A site made of nonpolar side chains with polar ones scattered among them sets a binder two chemical tasks: to cover the greasy surface snugly, and to leave the charged and hydrogen-bonding groups with partners or with access to water. The target here, a DUF4325 domain-containing protein, presents such a site. It is mostly helical, and its phenylalanines and isoleucines lie beside lysines, serines and glutamines.

The target sequence is: MVTLTIKELIKNFSNDNEAGEILFEQLRHHFNTNTVVTISFKGISEVSSSFVNSAFINLLSYYNFDFIKNQLKIINSTKQINDLIKQRFSFEVSKQATT

The starting design is a 77-residue minibinder: PESFADKLEEFLSNPSLTFESLLRLMRRFIRRVRDNGADEEDRKVARGFYRAYLVFLWVDGDDDDDDIDAFFRLLLQ

Predicted structure:
């Protein structure tokens, strides 16, 4: 298990697709070695859809949701962050299940 | 009247979605299936509901509801 604090990993957190791609590559590195990753949002009060899509939703192109929910944990997130992640994932994962 | 497929799609598109509103909608769906049985379209809708439910549990860190899990596992086996 490894814990990644976004503000330590990405010094000038831009809250966009570029920041998301940095986190995505770290997540893929650890997932490829079967390492559970805990992501800490400490110091971040809100995130953009561009960040969430690039960092997390793009994982669905490589891993199914069952794998993601077992390998990815989120801590120190705000209500805004949680709500956006829930909206984006539930939309994508539910639509895949109904098609 | 709206189908449950339409209700689920509306819920998923709403930026103000809550776990309580999802559970309320899911329980209405469960009641209808228990009363009338399920066809293949109902099973597709059920997969959508269950996946959304799992996303909410995952992000919020909550334990699952045994009755909901049992219903959906049986329906979708």
């Amino acid at each position: 298990m490894v814990t990644l604090t976004i503000k330590e990993l990405i010094k000038n957190f831009s809250n966009d697709n570029e920041a998301g791609e940095i986190l995505f590559e770290q997540l893929r590195h650890h997932f490829n070695t079967n390492t559970v990753v805990t992501i800490s949002f400490k110091g971040i009060s809100e995130v953009s859809s561009s960040f969430v899509n690039s960092a997390f939703i793009n994982l669905l192109s490589y891993y199914n949701f069952d794998f993601i929910k077992n390998q990815l944990k989120i801590i120190n997130s705000t209500k805004q962050i949680n709500d956006l992640i829930k909206q984006r994932f539930s939309f994508e994962v539910s639509k895949q299940a109904t098609t | 009247p709206e189908s449950f497929a339409d209700k689920l799609e509306e819920f998923l598109s709403n930026p103000s979605l809550t776990f309580e509103s999802l559970l309320r909608l899911m329980r209405r769906f469960i009641r209808r299936v228990r009363d009338n049985g399920a066809d293949e379209e109902d099973r597709k809708v059920a997969r959508g509901f269950y996946r959304a439910y799992l996303v909410f549990l995952w992000v919020d860190g909550d334990d699952d509801d045994d009755d909901i899990d049992a219903f959906f596992r049986l329906l979708l086996q």

All structures and binding changes described here come from computer prediction, not from the lab.

At the start, binder helix 3 supplies most of the interface. Its W58 nestles among target F65, I68, K69, L72, I74, I85 and F89 and hydrogen-bonds to the backbone of L72. Binder V55 lies against target F65, K86, F89 and S90. Binder F56, V59 and D60 gather around target K86, with D60 forming a salt bridge. Earlier in the helix, R47 meets target A97, G48 makes a backbone hydrogen bond to target S94, and R51 rests on target V93 while pairing with target D66. Outside this helix, binder L12 touches target S90 and F91, and binder L17 touches target Q87.

Each step makes one or more changes to the parent sequence, meaning the best design so far.

The first step, E9R in helix 1, leaves an equally good binder by prediction. Neither glutamate nor arginine holds a steady contact with the target, which may be why reversing the charge matters so little here. Target A97 trades its contact with binder R47 for one with R51. The starting design remains the parent sequence.

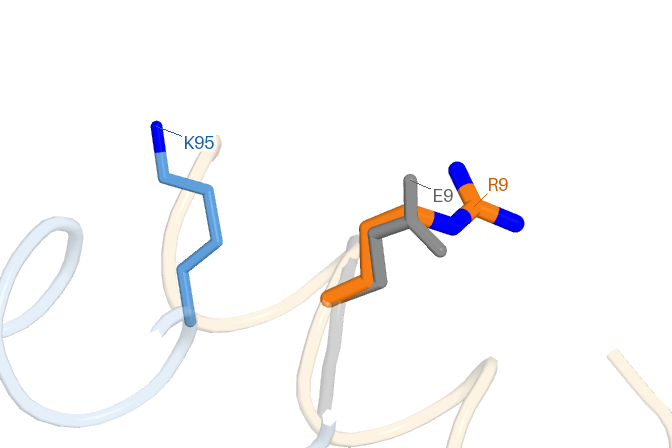
Binder change E9R is shown with the old side chain in gray, the new one in orange and target K95 in blue. Here and below, any dashes link polar atoms that lie close in one sampled model; the text goes by what most predictions agree on, which may be fewer bonds.

The model suggests that F56H, in helix 3, leaves affinity for the target where it was. Both rings lie against target K86, so the more polar histidine appears able to stand in for phenylalanine beside this lysine. The change is not kept.

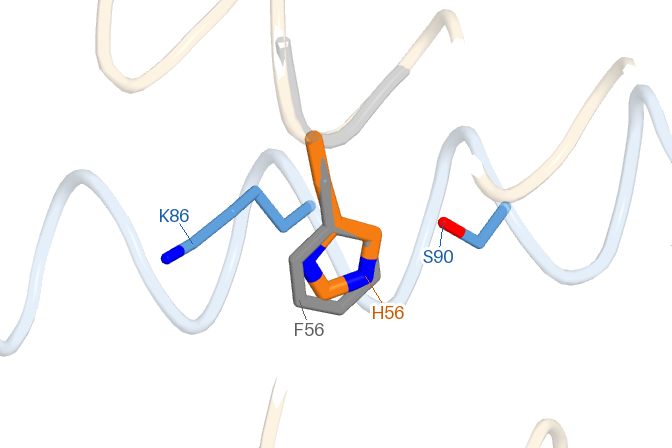
Binder change F56H is shown with target K86 and S90.

The variant with S13H, V55W and W58F is predicted to bind far more weakly than the parent sequence. It cannot be placed on the target with confidence, so only the old contacts can guide us. Binder S13, in helix 1, merely grazes the target, whereas V55 and W58 cover its nonpolar patch. Tryptophan may be too large at 55, and phenylalanine at 58 lacks the ring NH that can bond to the backbone of target L72. The three effects cannot be separated, and all three changes are dropped.

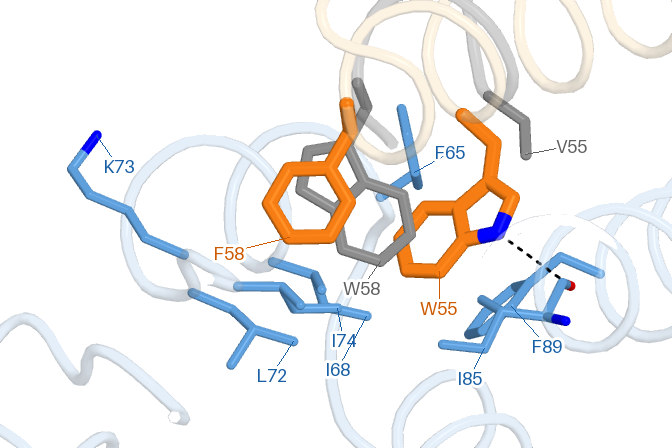
Binder changes W58F and V55W are shown with target F65, I68, L72, K73, I74, I85 and F89.

A52V, in helix 3, makes the design a stronger binder in the calculation. Alanine only brushes target S90 and S94, while valine, with two more methyl groups, settles against S90. A reasonable inference is that it fills a small gap between the helices. The gain comes even though binder V55 leaves target S90, binder R47 leaves target A97, and binder G48 loses its hydrogen bond to target S94. A52V joins the parent sequence.

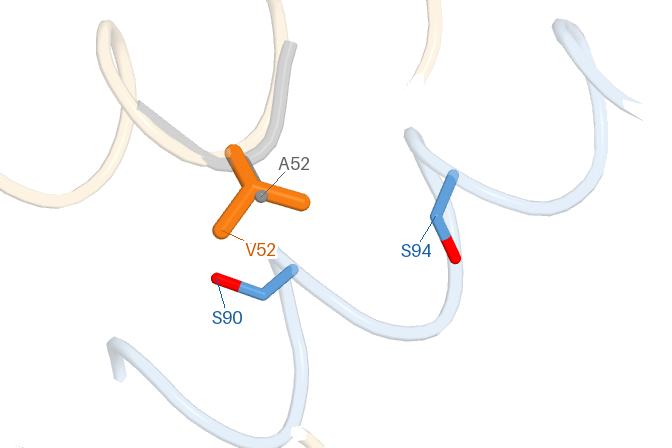
Binder change A52V is shown with target S90 and S94.

The model suggests that E9R, S16N and D66E together raise affinity. These binder positions lie in helix 1, the following loop and helix 4, and none has a steady target contact before or after. Binder L12 gains a backbone hydrogen bond to target Q87, so the effect may be an indirect adjustment of how helix 1 sits. E9R alone made little difference on the earlier parent, and no single change can take the credit. All three are carried forward alongside A52V.

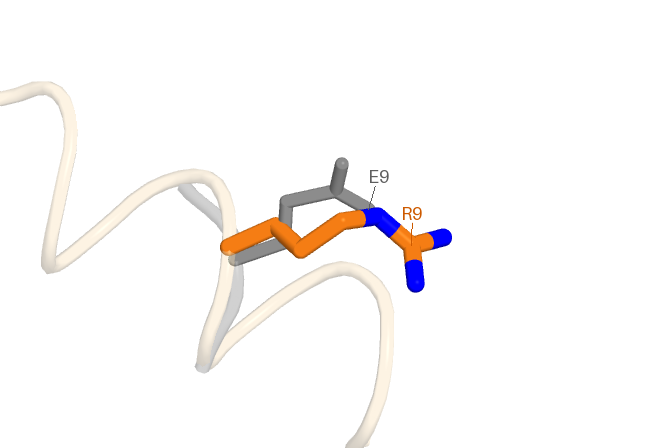
Binder change E9R is shown, with no target residue close enough to draw.

The variant with E2K, L25A and D63E is computed to be a weaker binder than the parent sequence. Positions 2 and 63 are in loops and 25 is in helix 2, and none engages the target in either form. Yet the interface shifts: binder L12 and L17 let go of target Q87, L12 moves from target S90 to S94, and binder R9 hydrogen-bonds to target T98. At least one change seems to act at a distance, and the set is discarded.

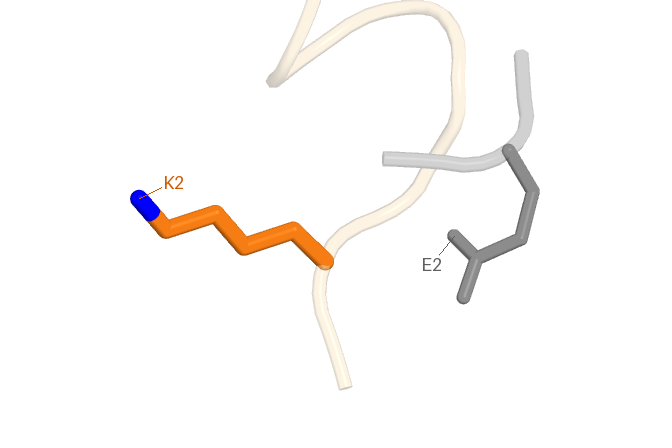
Binder change E2K is shown with the old binder laid onto the new pose and no target residue near enough to draw.

Combining L17N, V52A and A70E gives a weaker predicted binder. In the loop, asparagine fails to keep the contact that leucine makes with target Q87. Alanine at 52 again only skims target S90 and S94, and position 70, in helix 4, has no steady partner either way. Binder L12 picks up target F91 and S94, and binder R47 regains target A97, evidently without making up the loss. The result agrees with the earlier benefit of V52, though the other changes may contribute. The parent sequence stands.

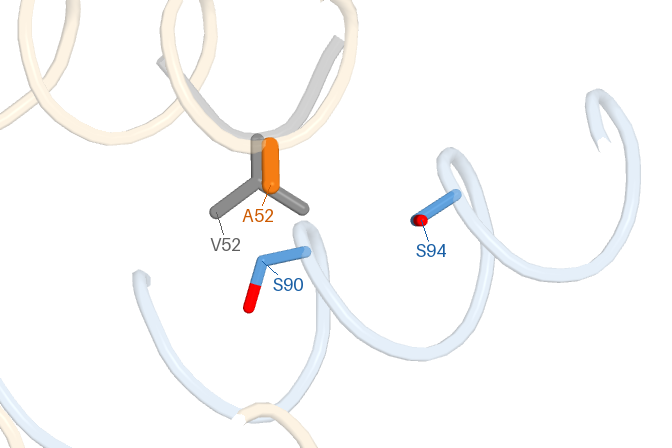
Binder change V52A is shown with target S90 and S94.

According to the model, S13R, R47Y and G48L leave affinity lower than before. Position 13 still only grazes target Q87. In helix 3, glancing contacts become firmer, with Y47 against target A97 and L48 against target S94, A97 and T98. The binder loop at N16 and L17 also gains hydrogen bonds to target K79 and K86, while binder R51 loses target A97. The contacts do not readily explain the decline, although bulk in place of glycine could disturb how the helix sits. More contact need not mean a better design, and none of these changes is kept.

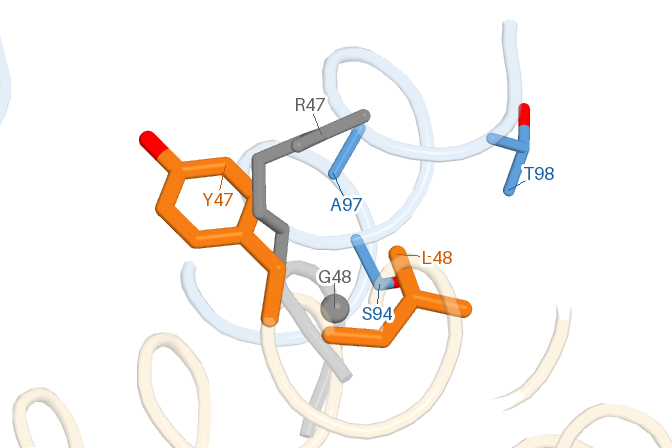
Binder changes G48L and R47Y are shown with target S94, A97 and T98.

The variant with L25A alone is a weaker predicted binder than the parent sequence. Neither residue contacts the target steadily, but much of the earlier shift returns: binder L12 loses target Q87 and S90, binder L17 loses Q87, and binder R9 reaches target S94, K95 and T98. L25A is therefore enough to cause a loss. The leucine probably supports the binder's own fold, and through it the placement of helix 1 and the loop. L25 stays.

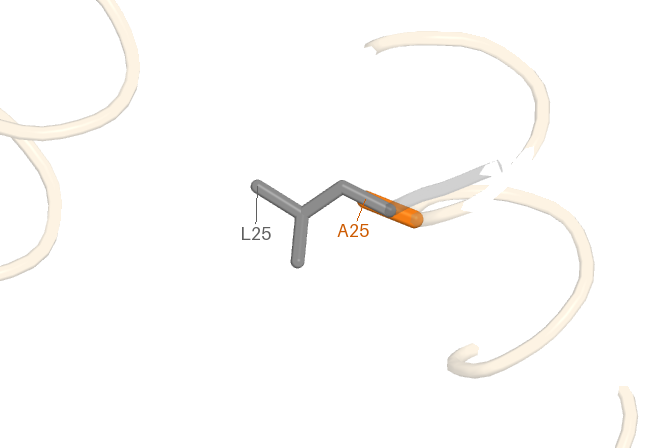
Binder change L25A is shown, with no target residue within drawing range.

Together, E2K, R28E and R51K leave the binder about equally good in the prediction. Position 2 and position 28, in helix 2, make no lasting target contact. Lysine at 51 lies along target V93 and A97 as arginine does, but lacks its hydrogen bond to the V93 backbone. That bond may be dispensable, or new ones from binder N16 and L17 to target K79 and K86 may offset it. The parent sequence is unchanged.

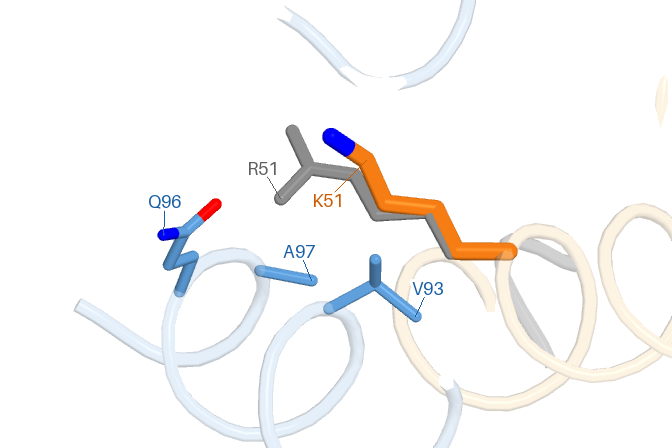
Binder change R51K is shown with target V93, Q96 and A97.

The model suggests that S13Q, R51M and D60G leave affinity roughly where it was. Q13 has no steady partner. M51 keeps touching target V93 and reaches F65, but gives up A97 and the backbone hydrogen bond. Glycine at 60 removes both the packing and the salt bridge with target K86, and binder L12 loses its bond to target Q87. Perhaps these polar links are worth little in competition with water, or perhaps methionine's nonpolar contact compensates. The changes are not carried forward.

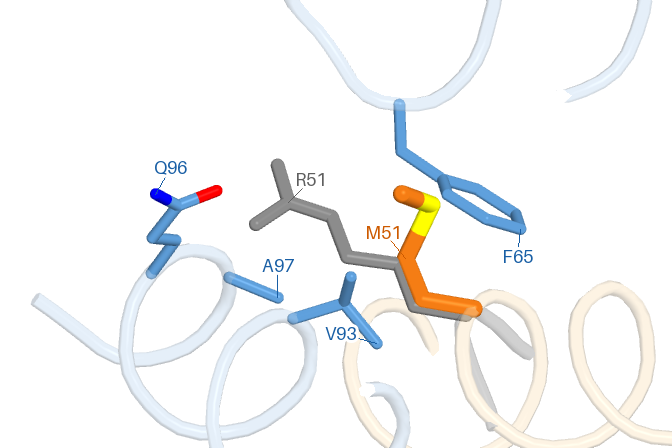
Binder change R51M is shown with target F65, V93, Q96 and A97.

The F56H variant, now made from the current parent sequence, is about level with it in computed binding. Histidine again takes over phenylalanine's contact with target K86. Binder L12 and L17 both lose their hold on target Q87 at no clear cost, which cautions against explaining other outcomes by Q87 alone. F56 is retained.

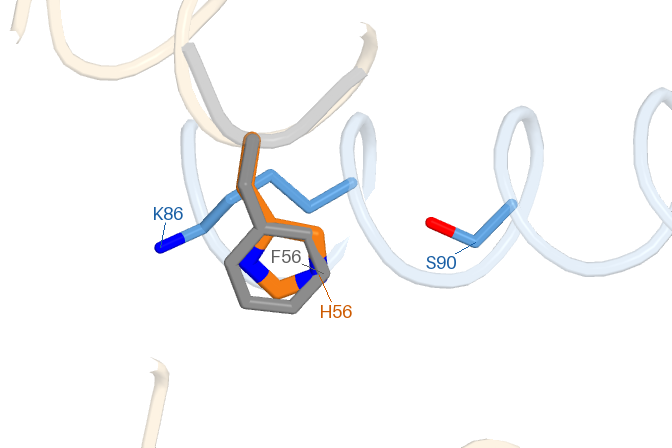
Binder change F56H appears beside target K86 and S90.

I68L, in binder helix 4, yields a design expected to bind equally well. Neither isomer makes a steady target contact, and moving the side chain's branch point leaves the interface as it is. The parent sequence keeps its isoleucine.

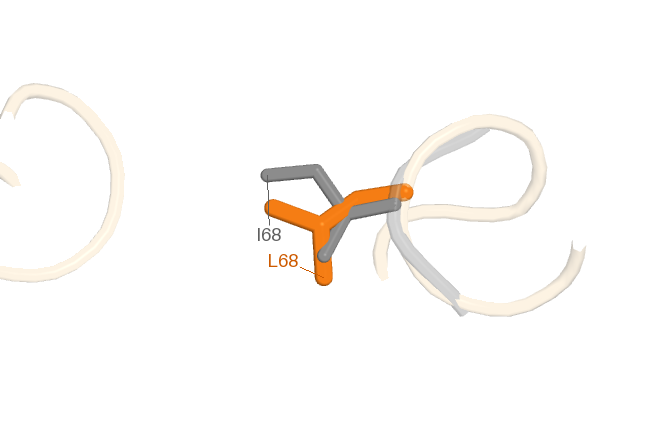
Binder change I68L is shown, with no target residue close enough to include.

The model suggests that V55Y, in helix 3, leaves affinity far lower than before. Valine fits against target F65, K86 and F89. Tyrosine keeps F65 and F89 but exchanges K86 for S90 and V93. Other contacts suffer too: binder W58 loses target I85, binder R51 loses target A97, and binder L12 loses its bond to target Q87. The likely reading is that a large ring crowds a space suited to valine, which also fits the large loss in the step containing V55W. The change is rejected.

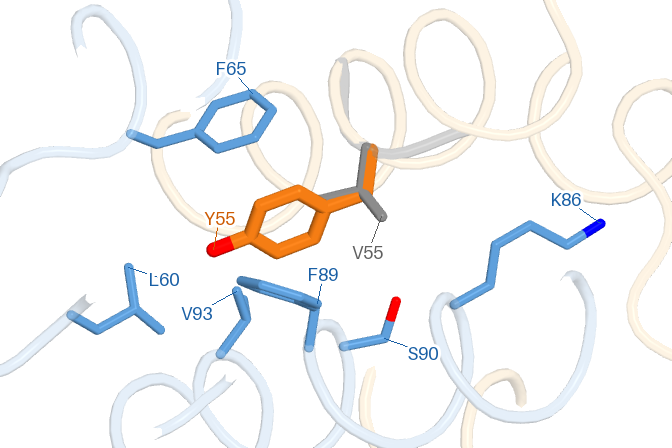
Binder change V55Y is shown with target L60, F65, K86, F89, S90 and V93.

The V59A variant is predicted to bind much like the parent sequence. Valine, near the end of helix 3, touches target N82 and K86, whereas alanine reaches only K86. Binder D60 gains a hydrogen bond to target N82, and binder W58 slips off target I68. Valine's extra bulk seems to contribute little here, but without a gain the change is set aside.

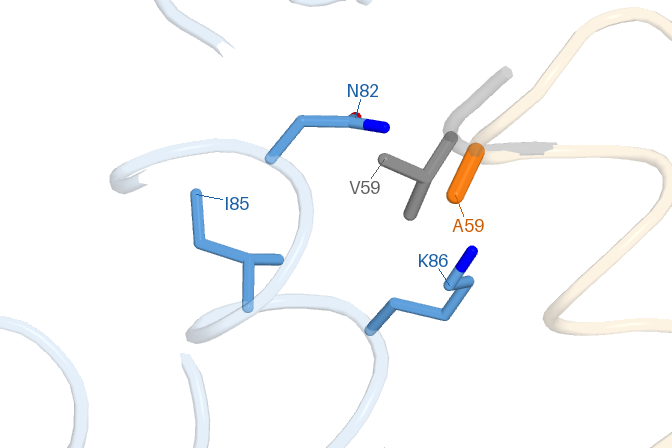
Binder change V59A is shown with target N82, I85 and K86.

L12D, in helix 1, leaves a weaker binder by prediction. Leucine rests on target S90 and makes a backbone hydrogen bond to target Q87. Aspartate instead meets target F91 and hydrogen-bonds to target S94, which binder L8 now touches as well. A carboxylate is costly to take out of water, and the new bond plausibly repays neither that cost nor the lost leucine packing. L12 stays.

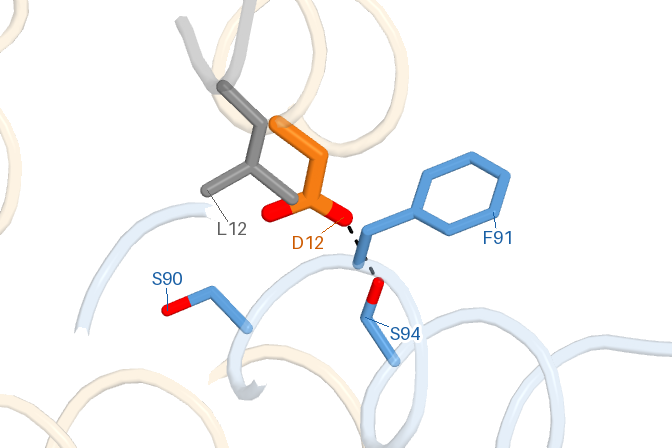
Binder change L12D is shown with target S90, F91 and S94.

In the model, V59M leaves affinity about where it was. Methionine keeps valine's contacts with target N82 and K86 and extends to I74 and I85. Binder W58 loses those same two isoleucines, so the longer chain seems to take over surface that is already covered. The change is not adopted.

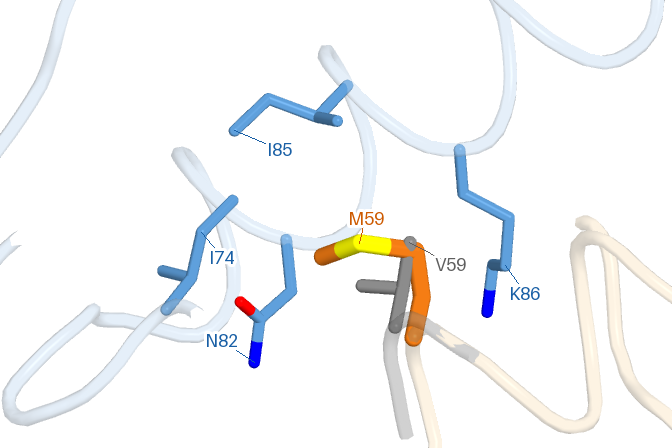
Binder change V59M is shown with target I74, N82, I85 and K86.

The variant with L12Q, L17H and R51V is computed to be a far weaker binder than the parent sequence. Q12 trades leucine's contacts with target Q87 and S90 for a hydrogen bond to S94. H17 leaves target Q87 and only brushes K86. V51 still touches target V93 but loses A97 and the backbone bond, and binder V52 comes away from target S90. Thinner packing in several places probably explains the size of the loss, though no one change can be blamed. All three are dropped.

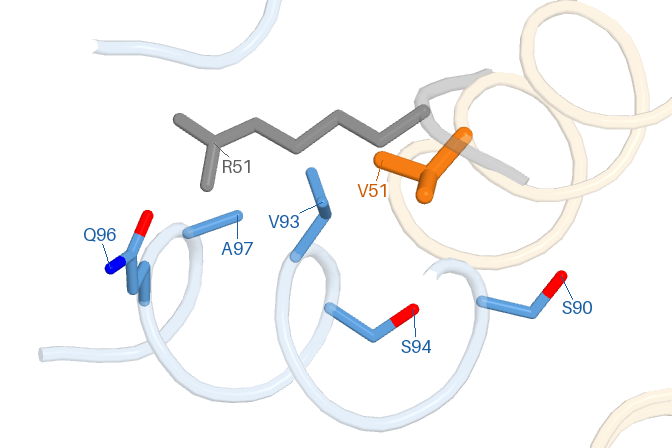
Binder change R51V is shown with target S90, V93, S94, Q96 and A97.

The best design overall carries E9R, S16N, A52V and D66E. It is predicted to bind better than the start, and its interface is modelled with confidence.

Its sequence is: PESFADKLREFLSNPNLTFESLLRLMRRFIRRVRDNGADEEDRKVARGFYRVYLVFLWVDGDDDDEDIDAFFRLLLQ

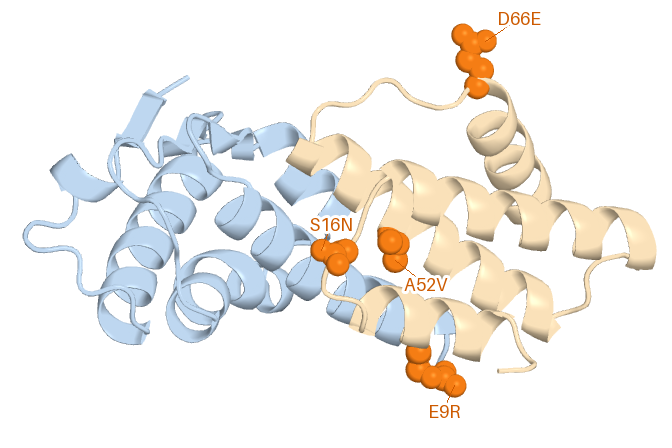
The whole final complex is shown with the target in pale blue, the binder in pale orange and the side chains that differ from the start as orange spheres.

For this target, the predictions favor a helix that lays closely fitted nonpolar side chains across the site. Binder W58 covers the patch around target F65, I74, I85 and F89 and bonds to the L72 backbone, so tryptophan looks worth keeping, although it is never changed alone. Position 55 favors compact valine over a large aromatic ring, and position 52 favors valine over alanine against target S90. Outside that helix, leucine is preferred to aspartate at 12 and to alanine at 25, despite the latter position's lack of target contact. Leucine also seems the safer choice at 17, on the evidence of combined changes only. R9, N16 and E66 are favored as a group.

The predictions allow more freedom elsewhere in the binder. Position 56 accepts histidine, and 59 accepts alanine or methionine. Within combinations, 51 accepts the long chains of lysine and methionine, and the D60 salt bridge can go. What they disfavor is a bulky ring at 55, polar replacements for the interface leucines, trimming L25 and, less certainly, added bulk at 47 and 48.